Nanobody variants against a putative Se/S carrier domain from Bacteroidales

The target was a putative Se/S carrier protein-like domain-containing protein from Bacteroidales, or possibly a single domain of it. The nanobody (VHH) was modelled against a site made of a helix, neighbouring strands and adjoining loops.

Target sequence: MSQPTKTAVFKTARMVIKADNACRQSGLAVKVIPVPPSVSSDCGMCLEIAAAEVEPFKALMASLNIEMKIYDNNLI

Starting nanobody sequence: QLQLVESGGGLVQAGGSMRLSCAASGSISGGIMGWHRQAPGKQRELVAAILDGGTSYDDSVKGRFTISRDNTKNTVYLQMNSLKVEDTAVYYCARLDLGRGREDYWGQGTQVTVSS

Here is the predicted structure of the unmutated complex.
């Protein structure tokens, strides 16, 4: 059974890279994936996060002043 | 299934340049390819990514490193200029766009050592 995930979409690919590196350093499991077809984005990549890790992920992004939007995969 | 083999690493003086290559056993067009590095005692970090919409870089290498690809040769490159001692690491090529339920593909790595 696959674990449920959420998608974090950023304004730029540079922000995706920064967020990915920060999560890895903090022990949060994330995965760089292509932006889903249903989401319009200025860049073509985003992060996939386990749903259980969304709250610590949001806290980390806020502490680094990184803007992003989290989408439920059932809405995209 | 996809195999990635890095080459081009070695020893270089600070201020120097080096080009890494990543040969893929299959098509790399339409996907996200990345270069990562791991210095001793540190976590692996993504330093450059290329996709159809363009390229992007970690701030630590922006303006010095250039990622490119040749889809006809299934090869990704990393041109590294103005190298610094802190760029010393094992560099890995990766395919990052396999989506949910799949693991990314990683090469075995190539060592880059920058001496002062």
């Amino acid at each position: 059974m696959s674990q449920p995930t959420k998608t974090a979409v950023f304004k730029t690919a540079r922000m995706v890279i920064k967020a990915d590196n920060a999560c890895r350093q903090s022990g949060l499991a994330v995965k760089v994936i292509p932006v889903p077809p249903s989401v319009s984005s200025d860049c073509g990549m985003c992060l996939e996060i386990a749903a259980a890790e969304v709250e610590p992920f949001k806290a980390l992004m806020a502490s680094l002043n990184i803007e992003m939007k989290i989408y439920d995969n059932n809405l995209i | 299934q996809l195999q990635l083999v890095e080459s081009g690493g070695g020893l270089v003086q600070a201020g120097g340049s080096m080009r890494l290559s990543c040969a893929a056993s299959g098509s790399i067009s339409g996907g996200i390819m990345g270069w990562h590095r791991q210095a001793p005692g540190k976590q692996r970090e993504l330093v450059a990514a290329i996709l159809d919409g363009g390229t992007s870089y970690d701030d630590s290498v922006k303006g010095r490193f250039t990622i490119s690809r040749d889809n006809t040769k299934n090869t990704v490159y990393l041109q590294m200029n103005s190298l610094k001692v802190e760029d010393t690491a094992v560099y890995y090529c990766a395919r990052l766009d396999l989506g949910r339920g799949r693991e990314d593909y990683w090469g075995q790595g190539t060592q880059v050592t920058v001496s002062s």

Numbering is sequential along each chain and follows no antibody scheme. The target's helix presented A13, R14, I17 and N21, while its strands supplied a hydrophobic patch of V32, I33, P34 and M45, along with the charged K31 and E48. All structures and binding outcomes here came from a structure prediction model, and none was measured. Each variant was made from the best design so far, called the baseline, and compared with it. Mutations always refer to the nanobody.

1. The first variant combined G99->M and D104->I in CDR3. G99 had made a backbone hydrogen bond to target K31, which D104 only grazed. Predicted binding was much weaker, and the model could not place the nanobody reliably. Losing a flexible glycine or a negative charge near the lysine could each have mattered, so the starting design remained the baseline without either mutation being singled out.

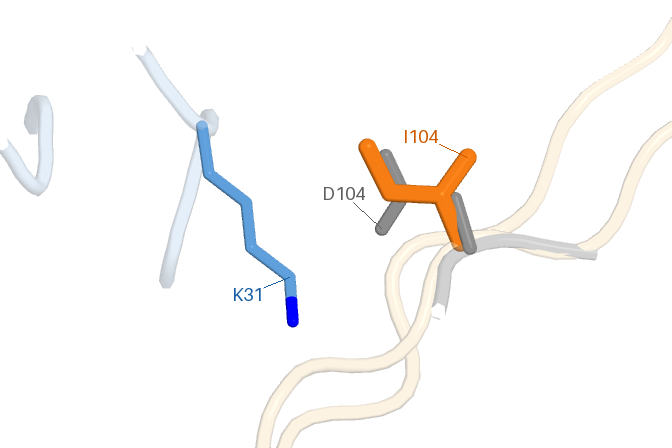
D104->I beside target K31, with the variant laid onto the baseline pose and the old side chain in gray, the new one in orange and the target residue in blue. Throughout, dashed lines are the polar contacts of just the one model drawn; a bond that most other predictions lack is treated as absent in the text.

2. D97->A shortened a CDR3 aspartate that had rested against target P34. Predicted affinity rose, and this variant became the baseline. A97 lay against target K31 and framework Q43 reached target R24, although nanobody R100 lost its salt bridge to target E48. Removing a carboxylate from beside the hydrophobic patch probably reduced the cost of shedding water there.

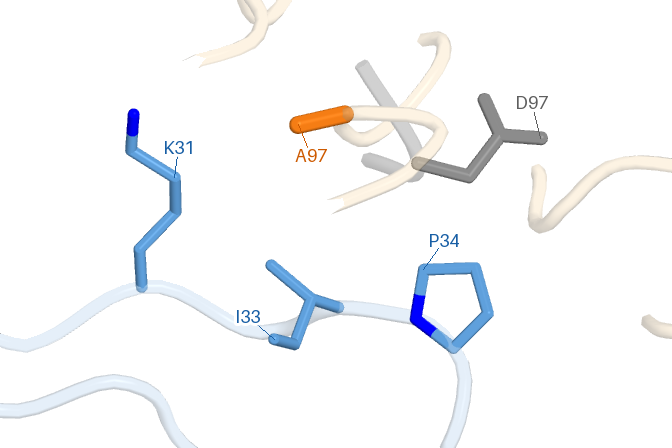
D97->A with target K31, I33 and P34.

3. G53->D put an acidic side chain at a CDR2 position with no consistent target contact. By the model, the variant was far less likely to bind. No dependable complex emerged, and the contacts did not explain why. The loop may need a backbone conformation that glycine adopts more easily.

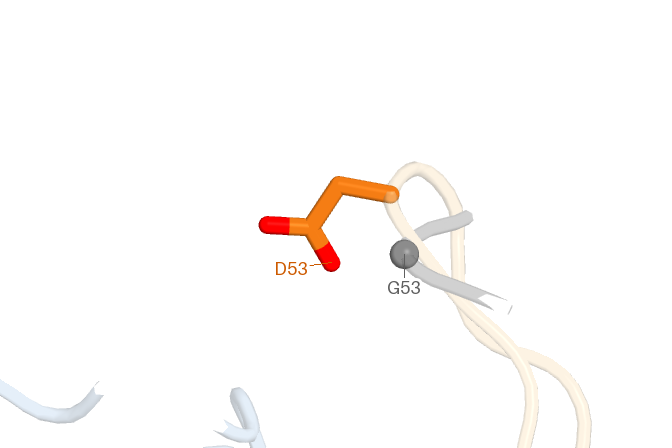
G53->D, with no target residue near enough to be drawn.

4. G31->Y in CDR1 was paired with S56->G in CDR2. Nanobody G31 had no regular partner, while S56 sat against target A13. Predicted binding was stronger, and both mutations were carried forward. Y31 made no lasting contact, and G56 lightly touched target A13, R14 and I17. Elsewhere, nanobody I32 gained packing against target V32 and I33, and nanobody L98 against target P34. Removing the serine side chain may have let the nanobody settle onto the strand, but neither mutation was tested alone.

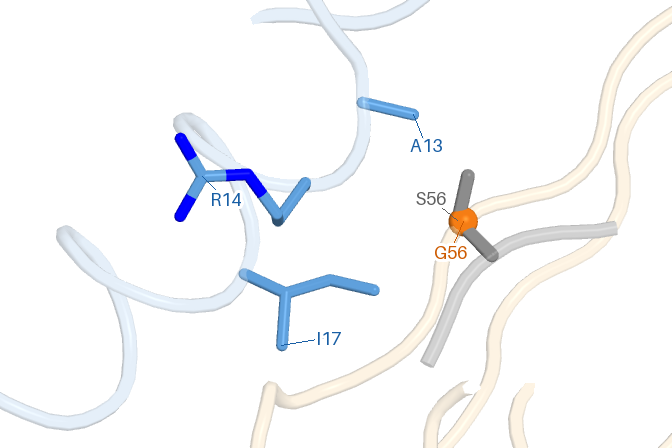
S56->G with target A13, R14 and I17.

5. G53->D was tried on the new baseline, where the glycine still lacked a steady partner. Predicted affinity fell sharply, and again the model found no convincing arrangement. The same result in two backgrounds suggested a local problem with aspartate, whether of shape or charge.

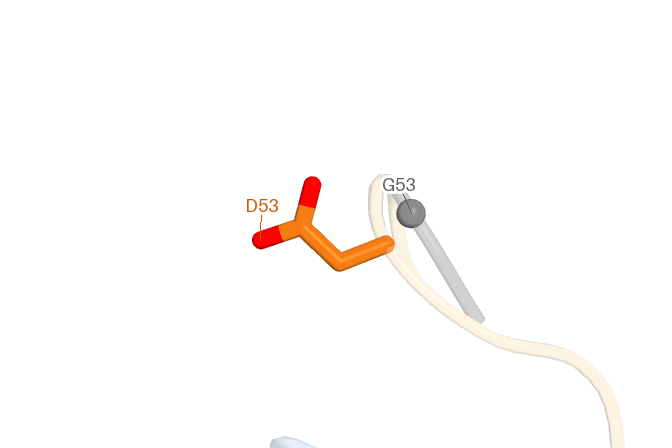
G53->D laid onto the baseline pose, with no target residue close enough to show.

6. R102->G removed the side chain of a CDR3 residue linked to target K31 by a backbone hydrogen bond. The mutation was predicted to diminish binding greatly. The complex was too uncertain to read contacts from, but glycine may have loosened the loop that presented this bond.

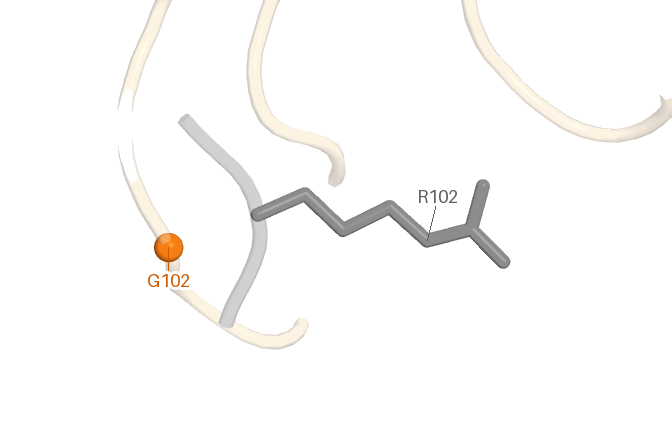
R102->G, with no target residue within drawing range.

7. I32->M altered the CDR1 residue lying across target V32, I33, P34 and M45. Predicted binding became far weaker, with no trustworthy placement of the nanobody. Methionine is also hydrophobic, but longer and more flexible, so the patch probably suited the compact, branched shape of isoleucine.

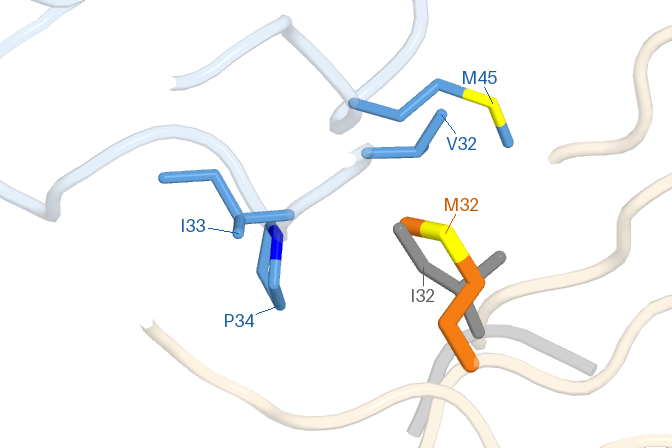
I32->M with target V32, I33, P34 and M45.

8. A49->K replaced a CDR2 alanine that had nestled against target M45. Predicted affinity decreased steeply, and the model settled on no clear binding mode. A long, charged side chain probably found neither room nor enough water in this nonpolar spot.

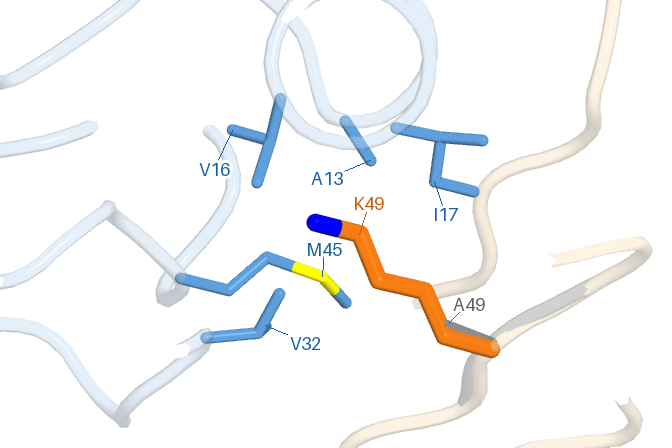
A49->K laid onto the baseline pose, with target A13, V16, I17, V32 and M45.

9. Y57->D in CDR2 came with L96->I in CDR3. Y57 had brushed target R14 and I17, and L96 had packed against target V32. The model rated this variant much less likely to bind and gave no reliable geometry. Loss of the aromatic ring or the shifted branch point at position 96 might have disturbed packing, but their effects could not be separated.

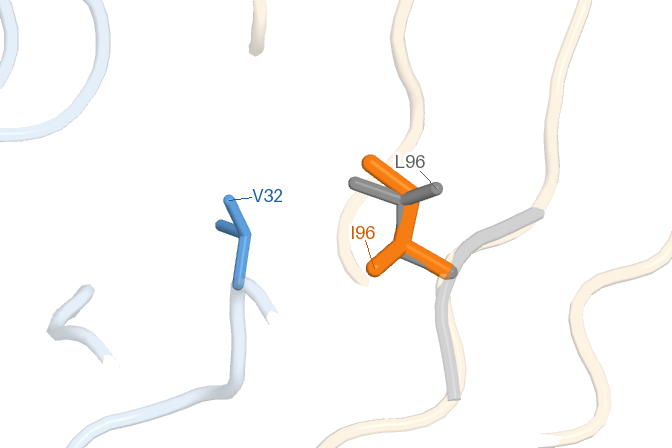
L96->I laid onto the baseline pose, with target V32.

10. A97->Y introduced an aromatic ring where alanine had been in light contact with target K31, V32, I33 and P34. Predicted affinity fell a long way, leaving the nanobody's position unresolved. Since alanine also outperformed aspartate, this position probably had room for only a small side chain.

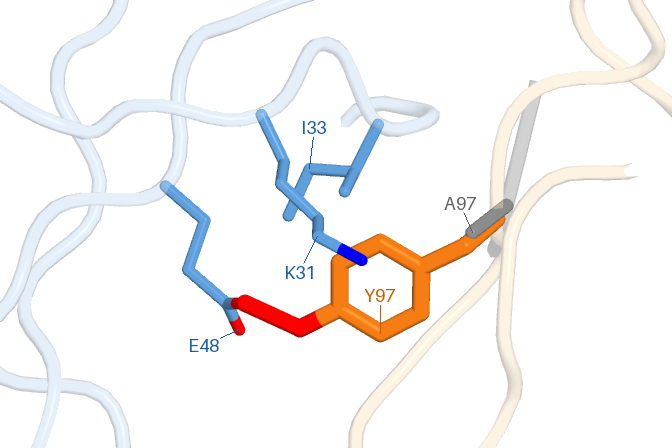
A97->Y with target K31, I33 and E48.

11. L51->F and D58->T were made together in CDR2. L51 had lain against target P34, G44 and M45, and D58 had hydrogen-bonded to target N21. The pair was predicted to boost binding, and both entered the baseline. F51 kept the leucine's partners, while T58 gave up the hydrogen bond and only skimmed target I17 and N21. The broader phenyl ring may have covered the patch more fully, although this variant alone could not assign the credit.

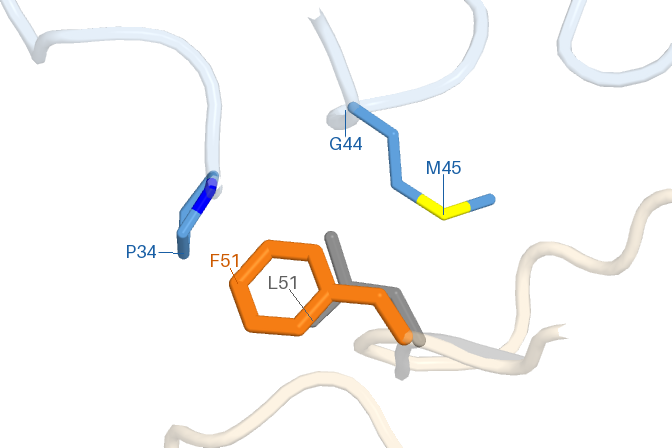
L51->F with target P34, G44 and M45.

12. G99->S added a small polar side chain where glycine had made glancing contact with target K31, I33 and E48. Predicted affinity was essentially unchanged, and the baseline kept its glycine. S99 grazed target K31 and I33, and framework R44 came near the like-charged target R24. Serine appeared to fit without adding a useful interaction.

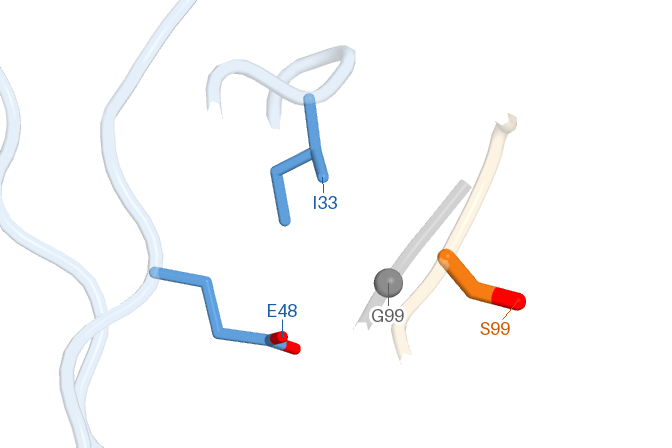
G99->S with target I33 and E48.

13. F51->Q was combined with T58->W. F51 had covered target P34, G44 and M45, while T58 had scarcely reached target I17 and N21. Predicted binding was much weaker. Q51 kept target G44 and M45 but lost P34, W58 leaned on target I17, and the baseline's salt bridge from nanobody D104 to target K31 disappeared. A polar amide probably suited the hydrophobic patch poorly, though the bulky tryptophan may also have shifted the nanobody.

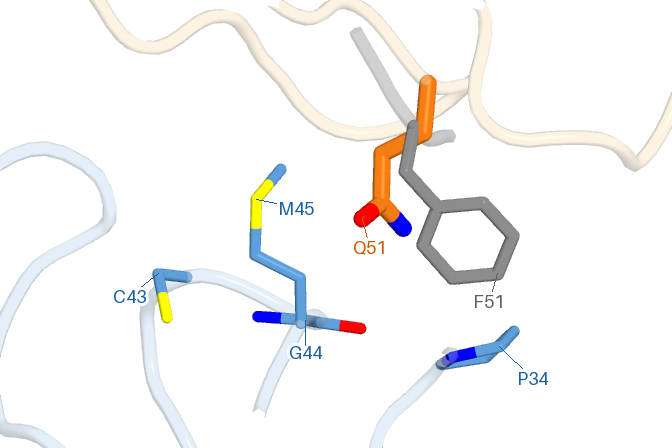
F51->Q with target P34, C43, G44 and M45.

14. G30->S in CDR1 accompanied L96->R in CDR3. G30 had no persistent contact, whereas L96 rested on target V32. Predicted affinity decreased greatly. S30 likewise found no partner, R96 kept only a marginal contact with target V32, and nanobody D104 lost its salt bridge to target K31. Placing a charge against valine seemed the likelier cause, but it was not isolated.

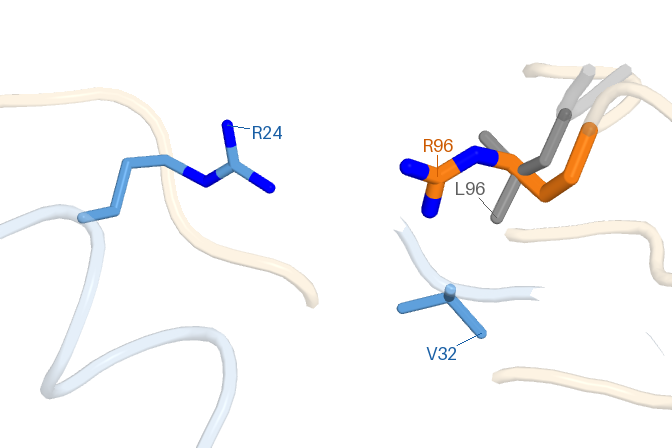
L96->R with target R24 and V32.

15. This variant carried Y57->H and R100->T. Y57 had lightly touched target R14 and I17, while R100 in CDR3 had lain along target K31 and E48, with a backbone hydrogen bond to the latter. Binding was far less likely, by the model. H57 kept the tyrosine's faint contacts, and T100 retained the backbone bond and added a hydrogen bond to target E48, but the arginine's packing was gone. Nanobody F51 also lost its packing against target P34, and D104 its salt bridge to target K31. The added bond may have been a poor exchange for a long side chain, though histidine could have contributed too.

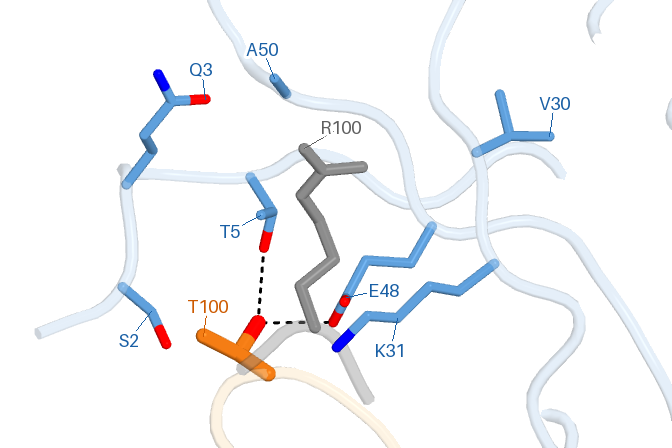
R100->T with nearby target residues, including T5, K31, E48 and A50.

16. F51->L was paired with G99->S. F51 had sat against target P34, G44 and M45, and G99 had grazed target K31, I33 and E48. Predicted affinity fell. Both new residues kept the same partners, so the contacts alone did not account for it. Because G99->S by itself had been neutral, the result pointed to position 51, where phenylalanine probably filled the space better than leucine.

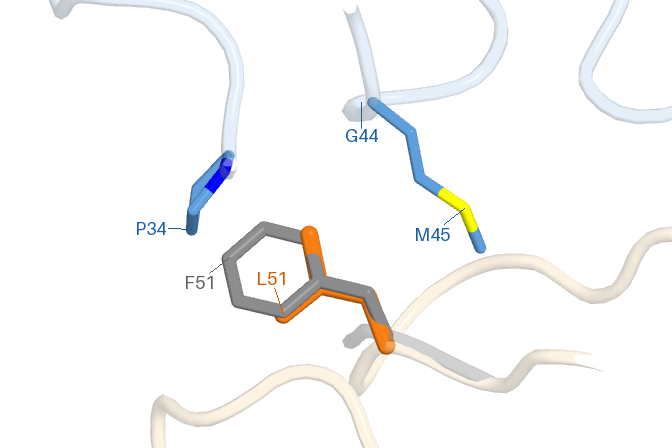
F51->L with target P34, G44 and M45.

17. G56->I was made alongside R100->Q. G56 had been just within reach of target A13, R14, I17 and M45, and R100 had packed against target K31 and E48, with its backbone hydrogen bond to E48. Predicted binding was far weaker, and no well-defined complex formed in the model. Isoleucine may have crowded the helix, or glutamine may have lacked the reach and charge of arginine.

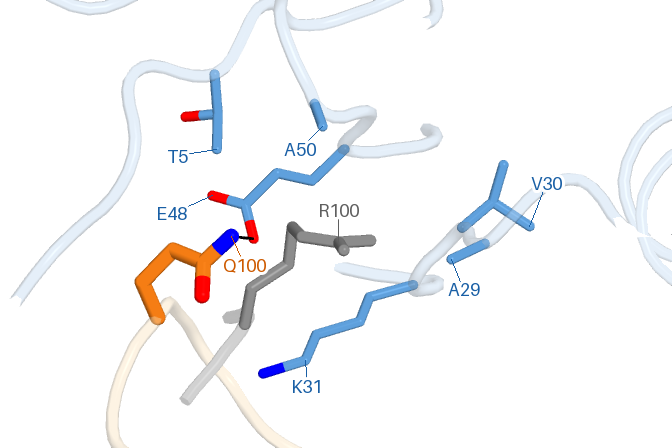
R100->Q with surrounding target residues, including T5, K31, E48 and A50.

The best design overall was variant 11, which carried G31->Y, L51->F, S56->G, D58->T and D97->A. Its predicted binding was much stronger than that of the starting nanobody, and its interface was modelled with confidence.

Final nanobody sequence: QLQLVESGGGLVQAGGSMRLSCAASGSISGYIMGWHRQAPGKQRELVAAIFDGGTGYTDSVKGRFTISRDNTKNTVYLQMNSLKVEDTAVYYCARLALGRGREDYWGQGTQVTVSS

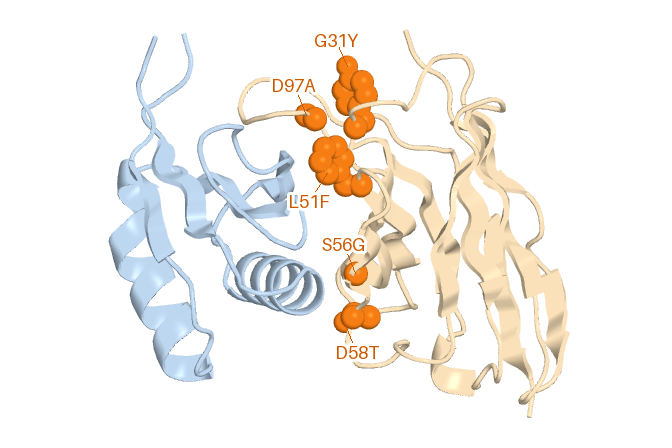
The final complex, with the target in pale blue, the nanobody in pale orange and the side chains that differ from the start as orange spheres.

Against this target, the predictions favored closely fitted hydrophobic side chains over the strand patch. Nanobody I32 spanned target V32, I33, P34 and M45, and aromatic F51 covered target P34, G44 and M45. Around them, the nanobody's small A49 met target M45, while its L96 and L98 met target V32 and P34, respectively.

Complementary charges bordered this core. Nanobody R100 lay along target K31 and E48, and D104 formed a salt bridge with target K31. On the helix, framework L46 packed against target I17 and made a backbone hydrogen bond to target N21, while framework D59 paired with target R14. Framework K62 sat near that same arginine, a possible repulsion, but none of these framework positions was varied.

The predictions also favored keeping several nanobody positions small: alanine at 49 and 97, glycine at 53, glycine or serine at 99 and, on the evidence of paired mutations only, glycine at 56. They argued against lysine at 49, aspartate at 53, aspartate or tyrosine at 97, methionine at 32 and glycine at 102. With less certainty, since other mutations came along, they also disfavored polar or charged side chains at 51 and 96, and shorter, neutral replacements for R100.